# An antibody Fv against a helical face of an EthD domain

An arginine stands out on the helical face of this EthD domain-containing protein, and our starting antibody Fv grips it with a salt bridge, a backbone hydrogen bond and a tryptophan ring. All structures and binding outcomes here are computed, and none is measured.

Target sequence: MGTITTTALYPRTEGKKFDIDYYIGRHLPLAEKIWGPLGMKDWSVVAFKDDKAGNKPLYRYKVVSRWTSIDAIKKATTTAEGKAVLDDAVNYTDEVPIVLVGEENWSKSVDLARD

Starting Fv: VH: DVQLQESGPSLVKPSQTLSLTCSVTGDIKSFFWISWIRKFPGNRLEYMGYVSNSGRPHYNPSLKSRISITRDTSKNQYYLDLNSVTTEDTATYYCANDNFEYWGQGTLVTVSA VL: DIVLTQSPATLSVTPGNSVSLSCRASQSVVNLLHWYQQKSHESPRLLIKYANELDSGIPSRFSGSGSGTDFTLSINSVETEDFGMYFCQQLFAYPDTFGGGTKLEIK

Computed backbone of the complex, before any changes:
Amino acid sequence: MGTITTTALYPRTEGKKFDIDYYIGRHLPLAEKIWGPLGMKDWSVVAFKDDKAGNKPLYRYKVVSRWTSIDAIKKATTTAEGKAVLDDAVNYTDEVPIVLVGEENWSKSVDLARD
Amino acid sequence: DVQLQESGPSLVKPSQTLSLTCSVTGDIKSFFWISWIRKFPGNRLEYMGYVSNSGRPHYNPSLKSRISITRDTSKNQYYLDLNSVTTEDTATYYCANDNFEYWGQGTLVTVSA
Amino acid sequence: DIVLTQSPATLSVTPGNSVSLSCRASQSVVNLLHWYQQKSHESPRLLIKYANELDSGIPSRFSGSGSGTDFTLSINSVETEDFGMYFCQQLFAYPDTFGGGTKLEIK
Repeated sequence: MGTITTTALYPRTEGKKFDIDYYIGRHLPLAEKIWGPLGMKDWSVVAFKDDKAGNKPLYRYKVVSRWTSIDAIKKATTTAEGKAVLDDAVNYTDEVPIVLVGEENWSKSVDLARD
Repeated sequence: DVQLQESGPSLVKPSQTLSLTCSVTGDIKSFFWISWIRKFPGNRLEYMGYVSNSGRPHYNPSLKSRISITRDTSKNQYYLDLNSVTTEDTATYYCANDNFEYWGQGTLVTVSA
Repeated sequence: DIVLTQSPATLSVTPGNSVSLSCRASQSVVNLLHWYQQKSHESPRLLIKYANELDSGIPSRFSGSGSGTDFTLSINSVETEDFGMYFCQQLFAYPDTFGGGTKLEIK
């Protein structure tokens, strides 16, 4: 019953790069047009900040997408049409992301307006 | 609304470097980069490349050894350098934003001895 | 690189009639194809995004259709300001490539 998600974590590896401008401006529009009809409902990108001591995070970004089903993810990543989104990665990064598939079974919004 | 304008010399000699500037005004926060595109005599269009905000270049492989695209964020200007030009580089040169909604008016560069 | 072939090279039409312009890709570009108009001494003007999405401010007589390898730009009831060059562009695979263009001229 919970929402199906994918989470991609892009490591911060010495000597490797990530072009966030290409990712947001070209890659994600490509993903919307190809993976949207195949079941991707939305996406979000988190840029990680340094810790309080100024240390760099182990990951540069995480990208979370919500999907209609696990089968939709399989179709999107295995068909020739859907795989084109994965093939575009050479244009924005030489990092290999960690990709996790999950189910959001517990969530709540907390209203803090009384403060 | 974004306004783009190309500027630079209209005549360049063979073997020299073609250098152009794209000046950007208006809502400069509405796009991620500026691309360079050229149109040859006979109406063939060629995407040349762009440079990202991090300074990473993205060039058409056909031009890789000869092209350099840079920017000056304090001036909102983007620069195209094309080295070792020949008469085959004669074209109208355009800059455009990342989604191609806005184009400069174009500048004709003739490469001639 | 993906080759885009536009046909016909030239199309003569009397104002008021309707026309269709073809763009064929050497491999599937899904729906990642844009259409542009370019008049003499002007820069390209984006008309259609992603095969069939009309760009803001473009007259509704323009429309696009197709997917995969075969795409069509249609102009219903051509007006005199519509004469000029029309180009398709694929955004599926970097670097972007353009078609050779179709010249729309008065009959």

Binder residues carry H: or L: for the heavy or light chain, and target residues have no prefix. Numbering is sequential along each chain, not by an antibody scheme.

That arginine is R26, held by L:D96, the backbone of L:L91 and H:W33. On one side, the heavy chain covers D19, D21 and Y22. On the other, the light chain meets a hydrophobic patch of L30, I34 and A84, with K33 alongside. Each candidate is built on, and compared with, the best design so far, which I call the parent sequence.

## CDR-L3 and CDR-H2, on either side of R26

The L:F92->Y variant is predicted to show weaker binding than the parent sequence. The phenylalanine in CDR-L3 rests on I34 and A84, while the tyrosine version cannot be placed reliably. My guess is that a hydroxyl is costly to bury against this apolar surface. L:F92 stays.

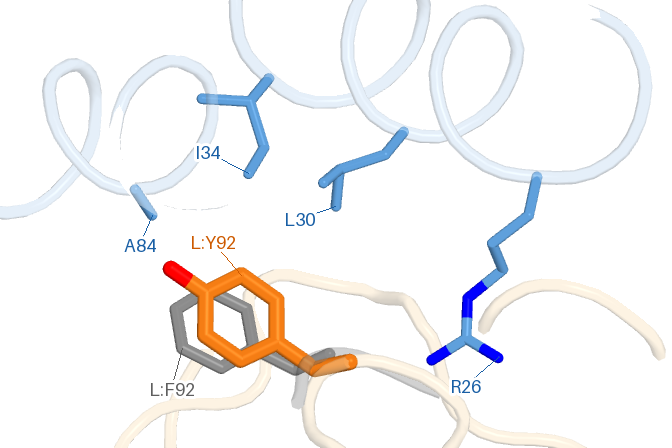
L:F92->Y laid onto the parent's pose, with the old side chain in gray, the new one in orange and target residues R26, L30, I34 and A84 in blue. Dashes in these pictures mark polar contacts in a single prediction; some don't hold up in repeat predictions, and the text doesn't count them.

Were the binder to take on H:S52->R and H:R56->H, the predicted result would be a loss of binding. In the parent's CDR-H2, H:S52 lies against D21 and H:R56 against D19. An arginine beside D21 sounds attractive, but it needs far more room than a serine. With no trustworthy structure and two mutations at once, I cannot blame either, and both are dropped.

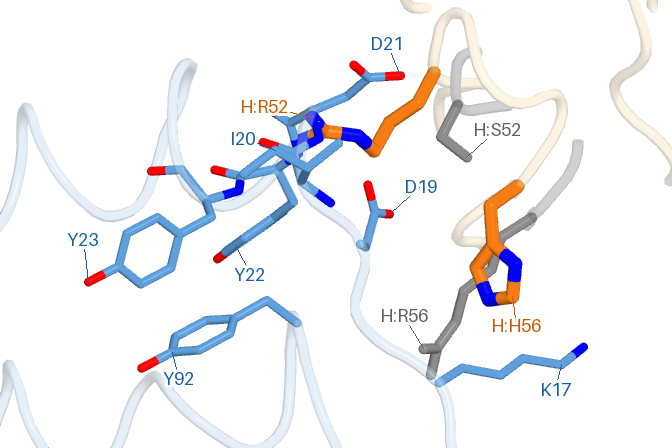
H:S52->R and H:R56->H superimposed on the parent's pose, near D19, D21 and Y22.

Applied to this binder, L:Y94->L is predicted to be beneficial for binding the target. The tyrosine in CDR-L3 touches only N91, whereas leucine keeps that contact and also reaches Y22 and R26. Elsewhere, H:R56 gains a hydrogen bond to the V90 backbone. A compact, branched side chain seems to fit among these residues better than a long, flat ring. This candidate becomes the parent sequence.

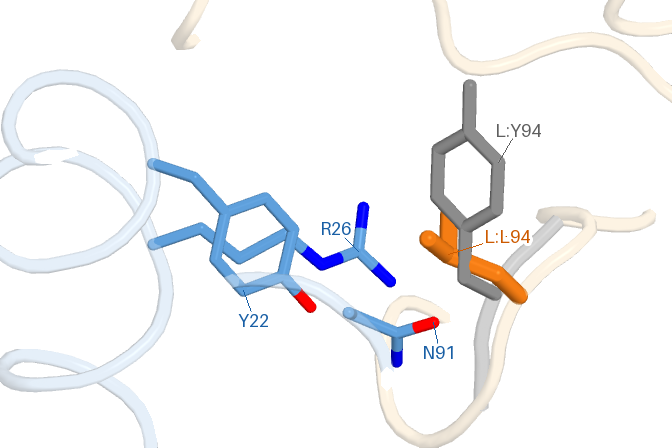
L:Y94->L among Y22, R26 and N91.

## The K33 flank and the K17–D19 loop

Carrying L:L32->Y, the Fv is expected to be a far weaker binder than the parent sequence. This CDR-L1 leucine nestles against L30, K33 and I34, and with tyrosine no convincing complex emerges. The space between those helical side chains probably cannot take a larger, rigid group with a polar tip, so the leucine remains.

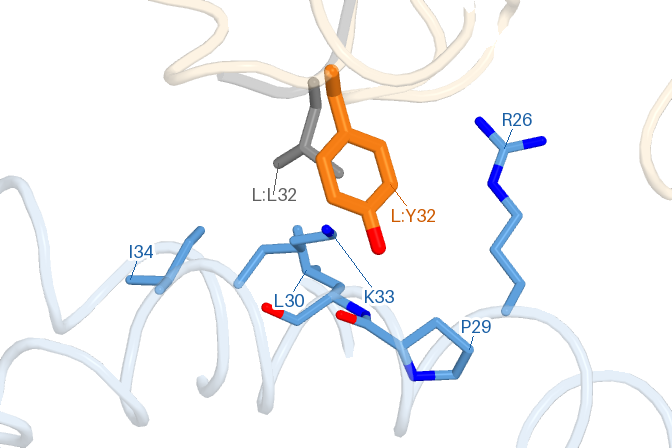
L:L32->Y facing L30, K33 and I34.

With H:R56->F, modelled binding comes out stronger than for the parent sequence. The arginine looks well employed: it leans on D19 and Y92, hydrogen-bonds to the V90 and Y92 backbones, and forms a salt bridge with D94. Phenylalanine gives up those polar bonds and simply lies against loop residues K17 and D19. Exposed polar bonds must compete with water, so a ring covering the loop may well be worth more. H:F56 is carried forward.

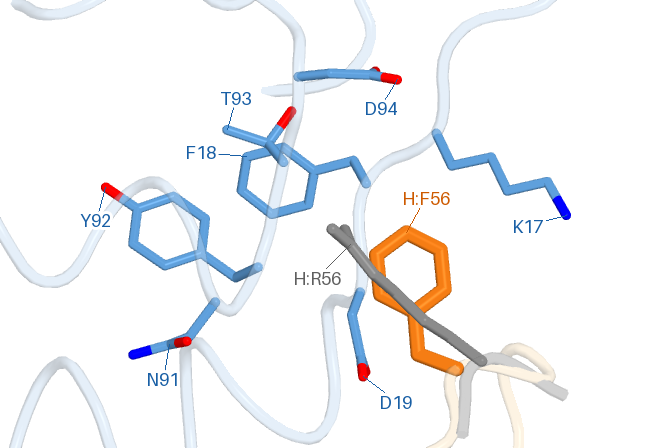
H:R56->F with K17, D19, Y92 and D94.

Together, H:F56->Y, L:Y50->H and L:E53->M weaken computed binding to the target. H:Y56 keeps the loop contacts and adds F18. In CDR-L2, L:H50 still meets K33, but L:M53 only grazes the lysine that glutamate held in a salt bridge, and L:L32 slips off L30. The missing charge pair is a plausible cause, though this candidate cannot isolate it. None of the three is kept.

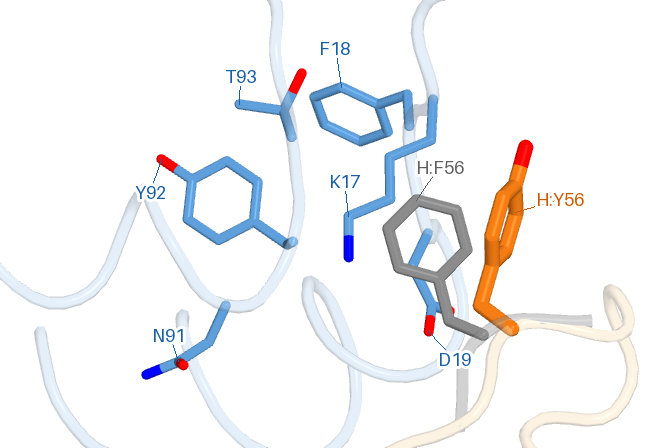
H:F56->Y beside K17, F18 and D19.

## Around the helix from D21 to R26

The variant with H:F32->Y and L:L32->K is predicted to show much weaker binding than the parent sequence. H:F32 in CDR-H1 normally covers D21, I24 and G25, and L:L32 sits on L30, K33 and I34, but the candidate has no dependable binding geometry. I suspect the lysine, which would bring a positive charge onto hydrophobic residues and next to K33, although it is not tested alone. The parent stands.

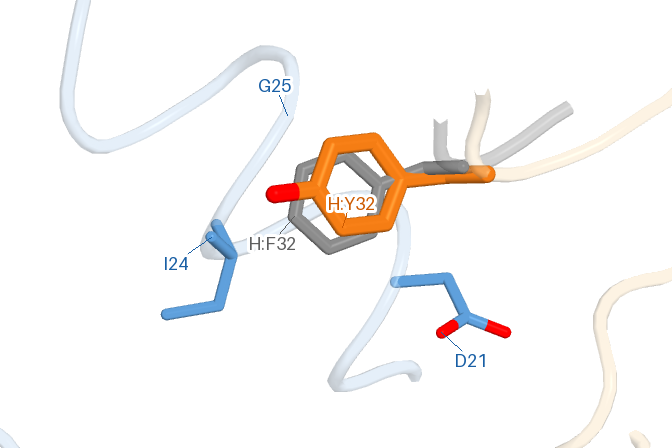
H:F32->Y near D21, I24 and G25.

Were the binder to take on H:S52->N, H:S54->Y and L:Y50->K, we would expect a large loss of binding. In the parent, H:S52 hydrogen-bonds to D19 and touches D21, the H:S54 backbone bonds to D21, and L:Y50 lies along K33. The new side chains cannot be located with confidence. Crowding at the aspartates and repulsion between lysines are both reasonable suspects, and the set is discarded.

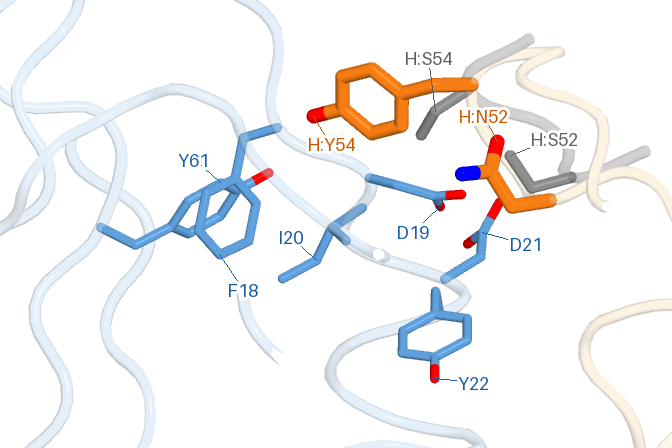
H:S52->N and H:S54->Y laid onto the parent's pose, around D19, I20 and D21.

The combination of H:W33->E, H:H58->F and L:V30->Y is predicted to be severely detrimental to binding. It removes the indole spanning D21, Y22, G25 and R26, the histidine that bonds to D19 and touches Y22, and the small valine against I34 and E81. Glutamate might pair with R26, but it would also approach the acidic D21. With no credible complex to inspect, the causes stay entangled, and nothing is retained.

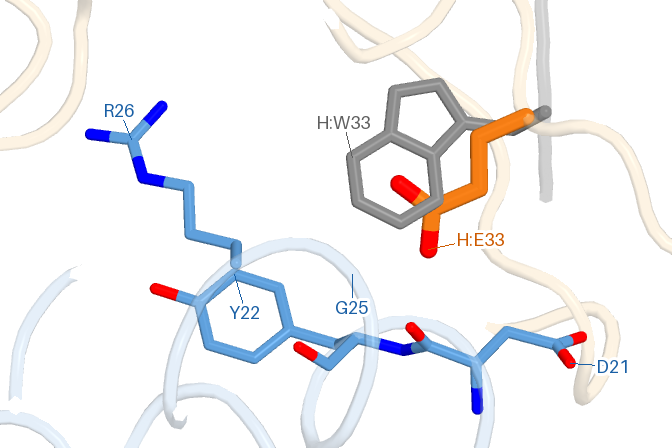
H:W33->E superimposed on the parent's pose, with D21, Y22, G25 and R26.

Carrying H:F32->Y, H:W33->Y and L:L91->N, the Fv is modelled as a stronger binder than the parent sequence. H:Y32 still covers D21, I24 and G25, and L:N91 preserves the backbone bond to R26, while H:Y33 touches only R26. H:Y50 picks up Y22, but H:H58 loses both D19 and Y22, and the H:N53 backbone lets go of D21. These contacts do not explain the gain, and all three mutations enter the parent sequence as a group. Since H:Y32 is acceptable here, L:K32 looks the likelier culprit in the earlier pair.

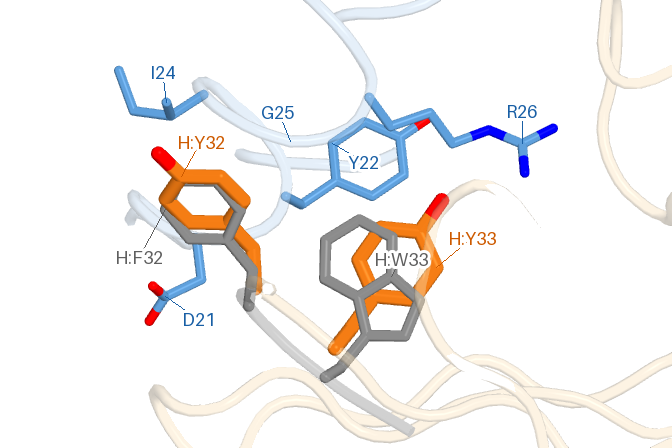
H:F32->Y and H:W33->Y along D21, Y22, I24, G25 and R26.

With H:Y50->W, H:S54->G and L:L94->F, computed binding comes out far weaker than for the parent sequence. The tryptophan in CDR-H2 adds R26 to its Y22 contact, and H:H58 now reaches Y22 and N91, bonding to the latter's backbone. Against that, glycine loses the serine's side-chain bond to D21, and L:F94 merely brushes R26 where leucine fitted among Y22, R26 and N91. This is consistent with rings being unsuitable at L:94, without proving it. The candidate is set aside.

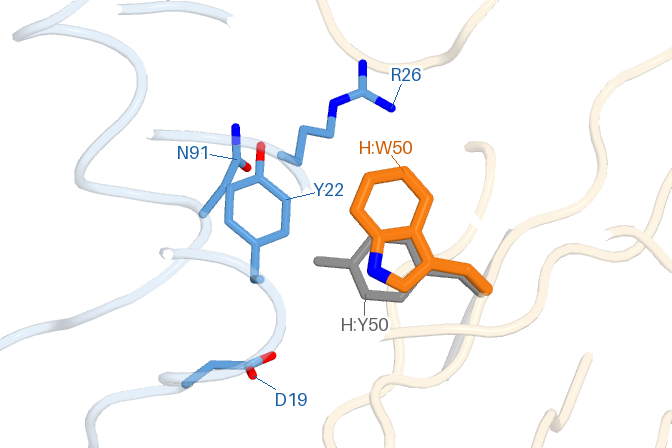
H:Y50->W with D19, Y22, R26 and N91.

## The hydrophobic patch at I34

L:V30->I leaves predicted binding to the target essentially unchanged. Both side chains, in CDR-L1, rest on I34 and E81. The extra carbon finds no new partner and apparently causes no crowding, so the parent keeps its valine.

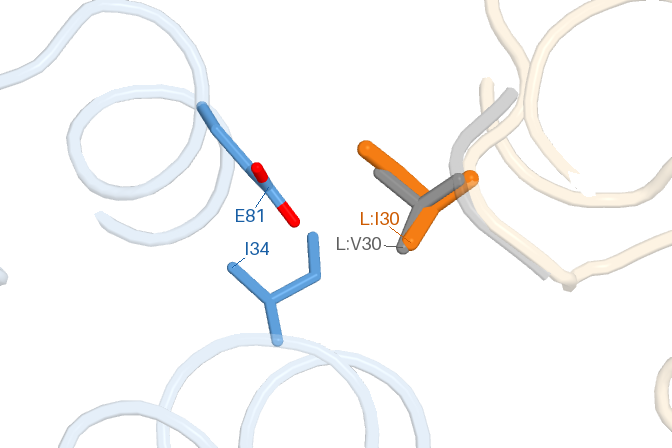
L:V30->I beside I34 and E81.

The L:F92->L variant is expected to bind on par with the parent sequence. Leucine only skims L30, I34 and A84, where phenylalanine sits firmly on the last two. Taken with the tyrosine result, this suggests that apolar character matters more here than an aromatic ring. L:F92 is retained.

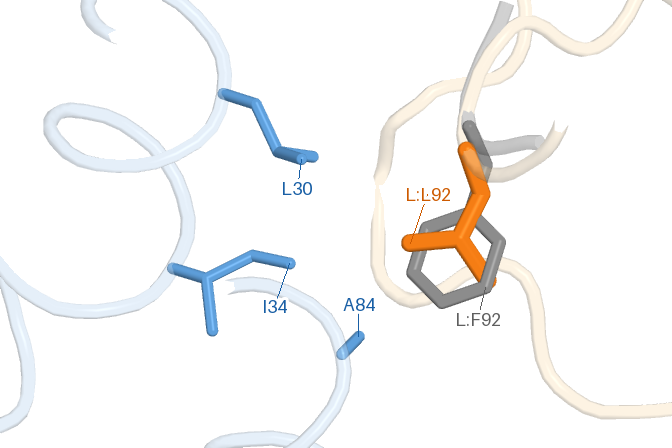
L:F92->L near L30, I34 and A84.

## CDR-H2 over D19 and D21

Were the binder to take on H:S54->R, the modelled result would be a loss of binding. Arginine keeps the backbone bond to D21, replaces the hydroxyl's bond with a salt bridge and touches I20. Both H:S52 and the H:N53 backbone also gain contact with D21, but H:S52 loses its hydrogen bond to D19. Perhaps a flexible, exposed charge pair cannot repay the loss of short, well-aimed serine bonds. H:S54 stays.

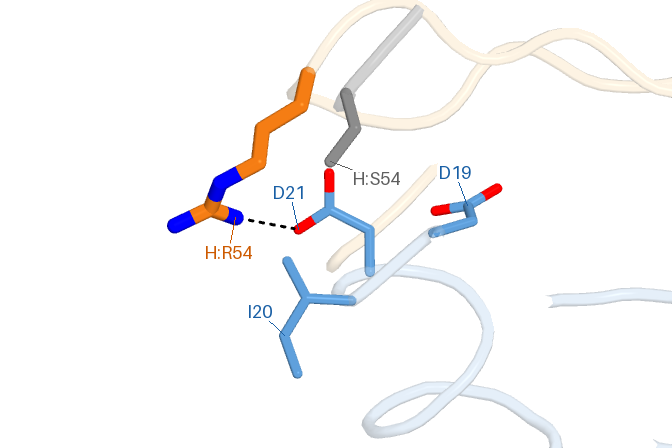
H:S54->R with D19, I20 and D21.

Applied to this binder, H:F56->A is predicted to be strongly detrimental. In the current parent the ring spans K17, F18 and D19, while alanine reaches only D19. New contacts with D21 from H:S52 and the H:N53 backbone do not compensate. I infer that phenylalanine's earlier gain comes from covering the loop, beyond merely removing an arginine, and it is kept.

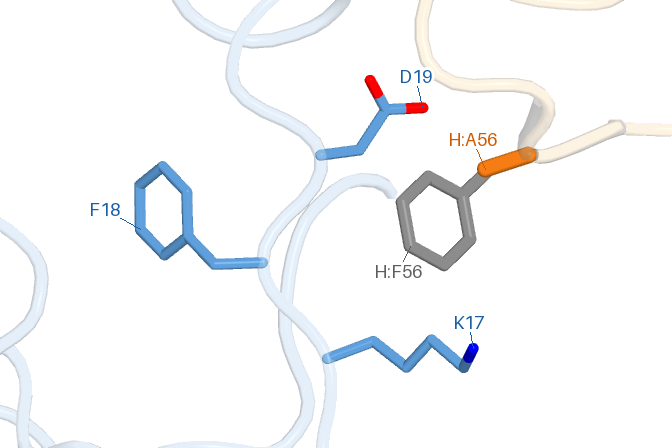
H:F56->A against K17, F18 and D19.

Carrying H:S52->T, the Fv is predicted to bind much like the parent sequence. Threonine preserves the hydrogen bond to D19 and adds packing against D19, D21 and Y22, to no evident benefit. A small hydroxyl-bearing residue seems sufficient, and the serine remains.

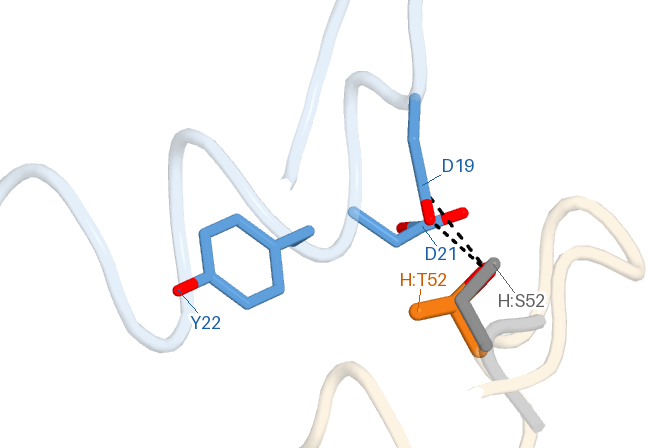
H:S52->T among D19, D21 and Y22.

With H:N53->K and H:D98->Q, computed binding comes out stronger than for the parent sequence. The direct contacts hardly explain it: H:K53 only grazes D21, on which the asparagine rested, and H:Q98 in CDR-H3 just brushes G25, where the aspartate had no stable partner. Both mutations make the binder more positive, which might suit the acidic D19 and D21 at longer range. Neither can be credited alone, and both are adopted.

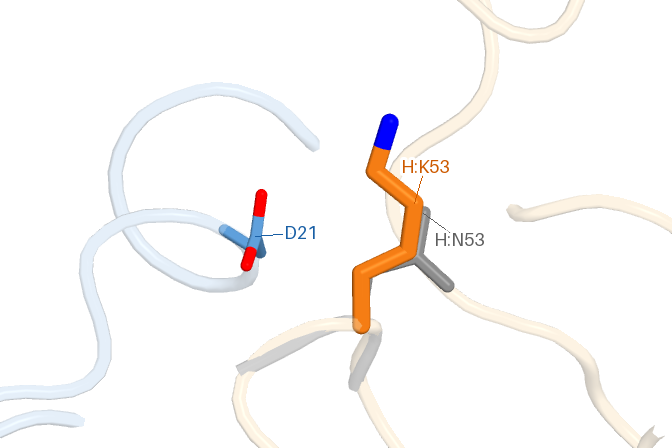
H:N53->K next to D21.

## The whole interface

That candidate is the best of the run, with predicted binding far better than the start and a confidently modelled interface. It carries H:F32->Y, H:W33->Y, H:N53->K, H:R56->F, H:D98->Q, L:L91->N and L:Y94->L.

Final Fv: VH: DVQLQESGPSLVKPSQTLSLTCSVTGDIKSFYYISWIRKFPGNRLEYMGYVSKSGFPHYNPSLKSRISITRDTSKNQYYLDLNSVTTEDTATYYCANQNFEYWGQGTLVTVSA VL: DIVLTQSPATLSVTPGNSVSLSCRASQSVVNLLHWYQQKSHESPRLLIKYANELDSGIPSRFSGSGSGTDFTLSINSVETEDFGMYFCQQNFALPDTFGGGTKLEIK

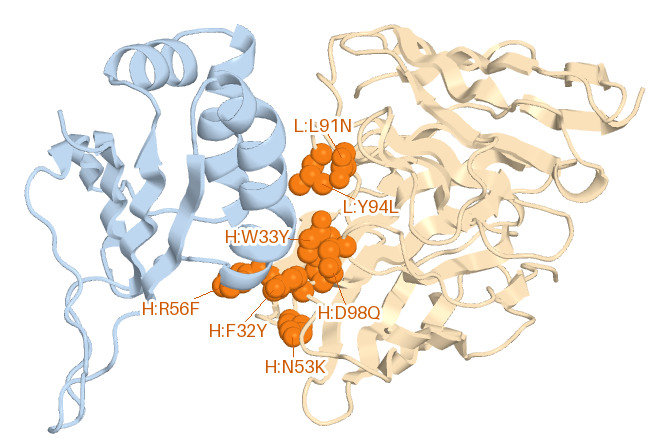
The final complex, with the target in pale blue, the binder in pale orange and the side chains that differ from the start as orange spheres.

The predictions favor a binder that surrounds R26, with a carboxylate at L:96, a backbone hydrogen bond from L:91, an aromatic at H:33 and leucine at L:94. Tyrosines at H:32 and H:50 cover the neighbouring helix. The K17–D19 loop prefers phenylalanine at H:56 to arginine or alanine, while D19 and D21 suit small hydroxyl side chains at H:52 and H:54, possibly helped by a more positive heavy chain. The hydrophobic patch takes apolar residues, with some latitude at L:30 and L:92 and leucine preferred at L:32. K33 stays paired with tyrosine at L:50 and glutamate at L:53, although these are only varied in combinations.

The same predictions argue against tyrosine at L:92, bulk or probably charge at L:32, rings at L:94 and large side chains in place of the CDR-H2 serines. They also discourage choosing a residue for its salt bridge alone: arginine forms one at both H:54 and H:56, and at each an uncharged side chain is predicted to do better.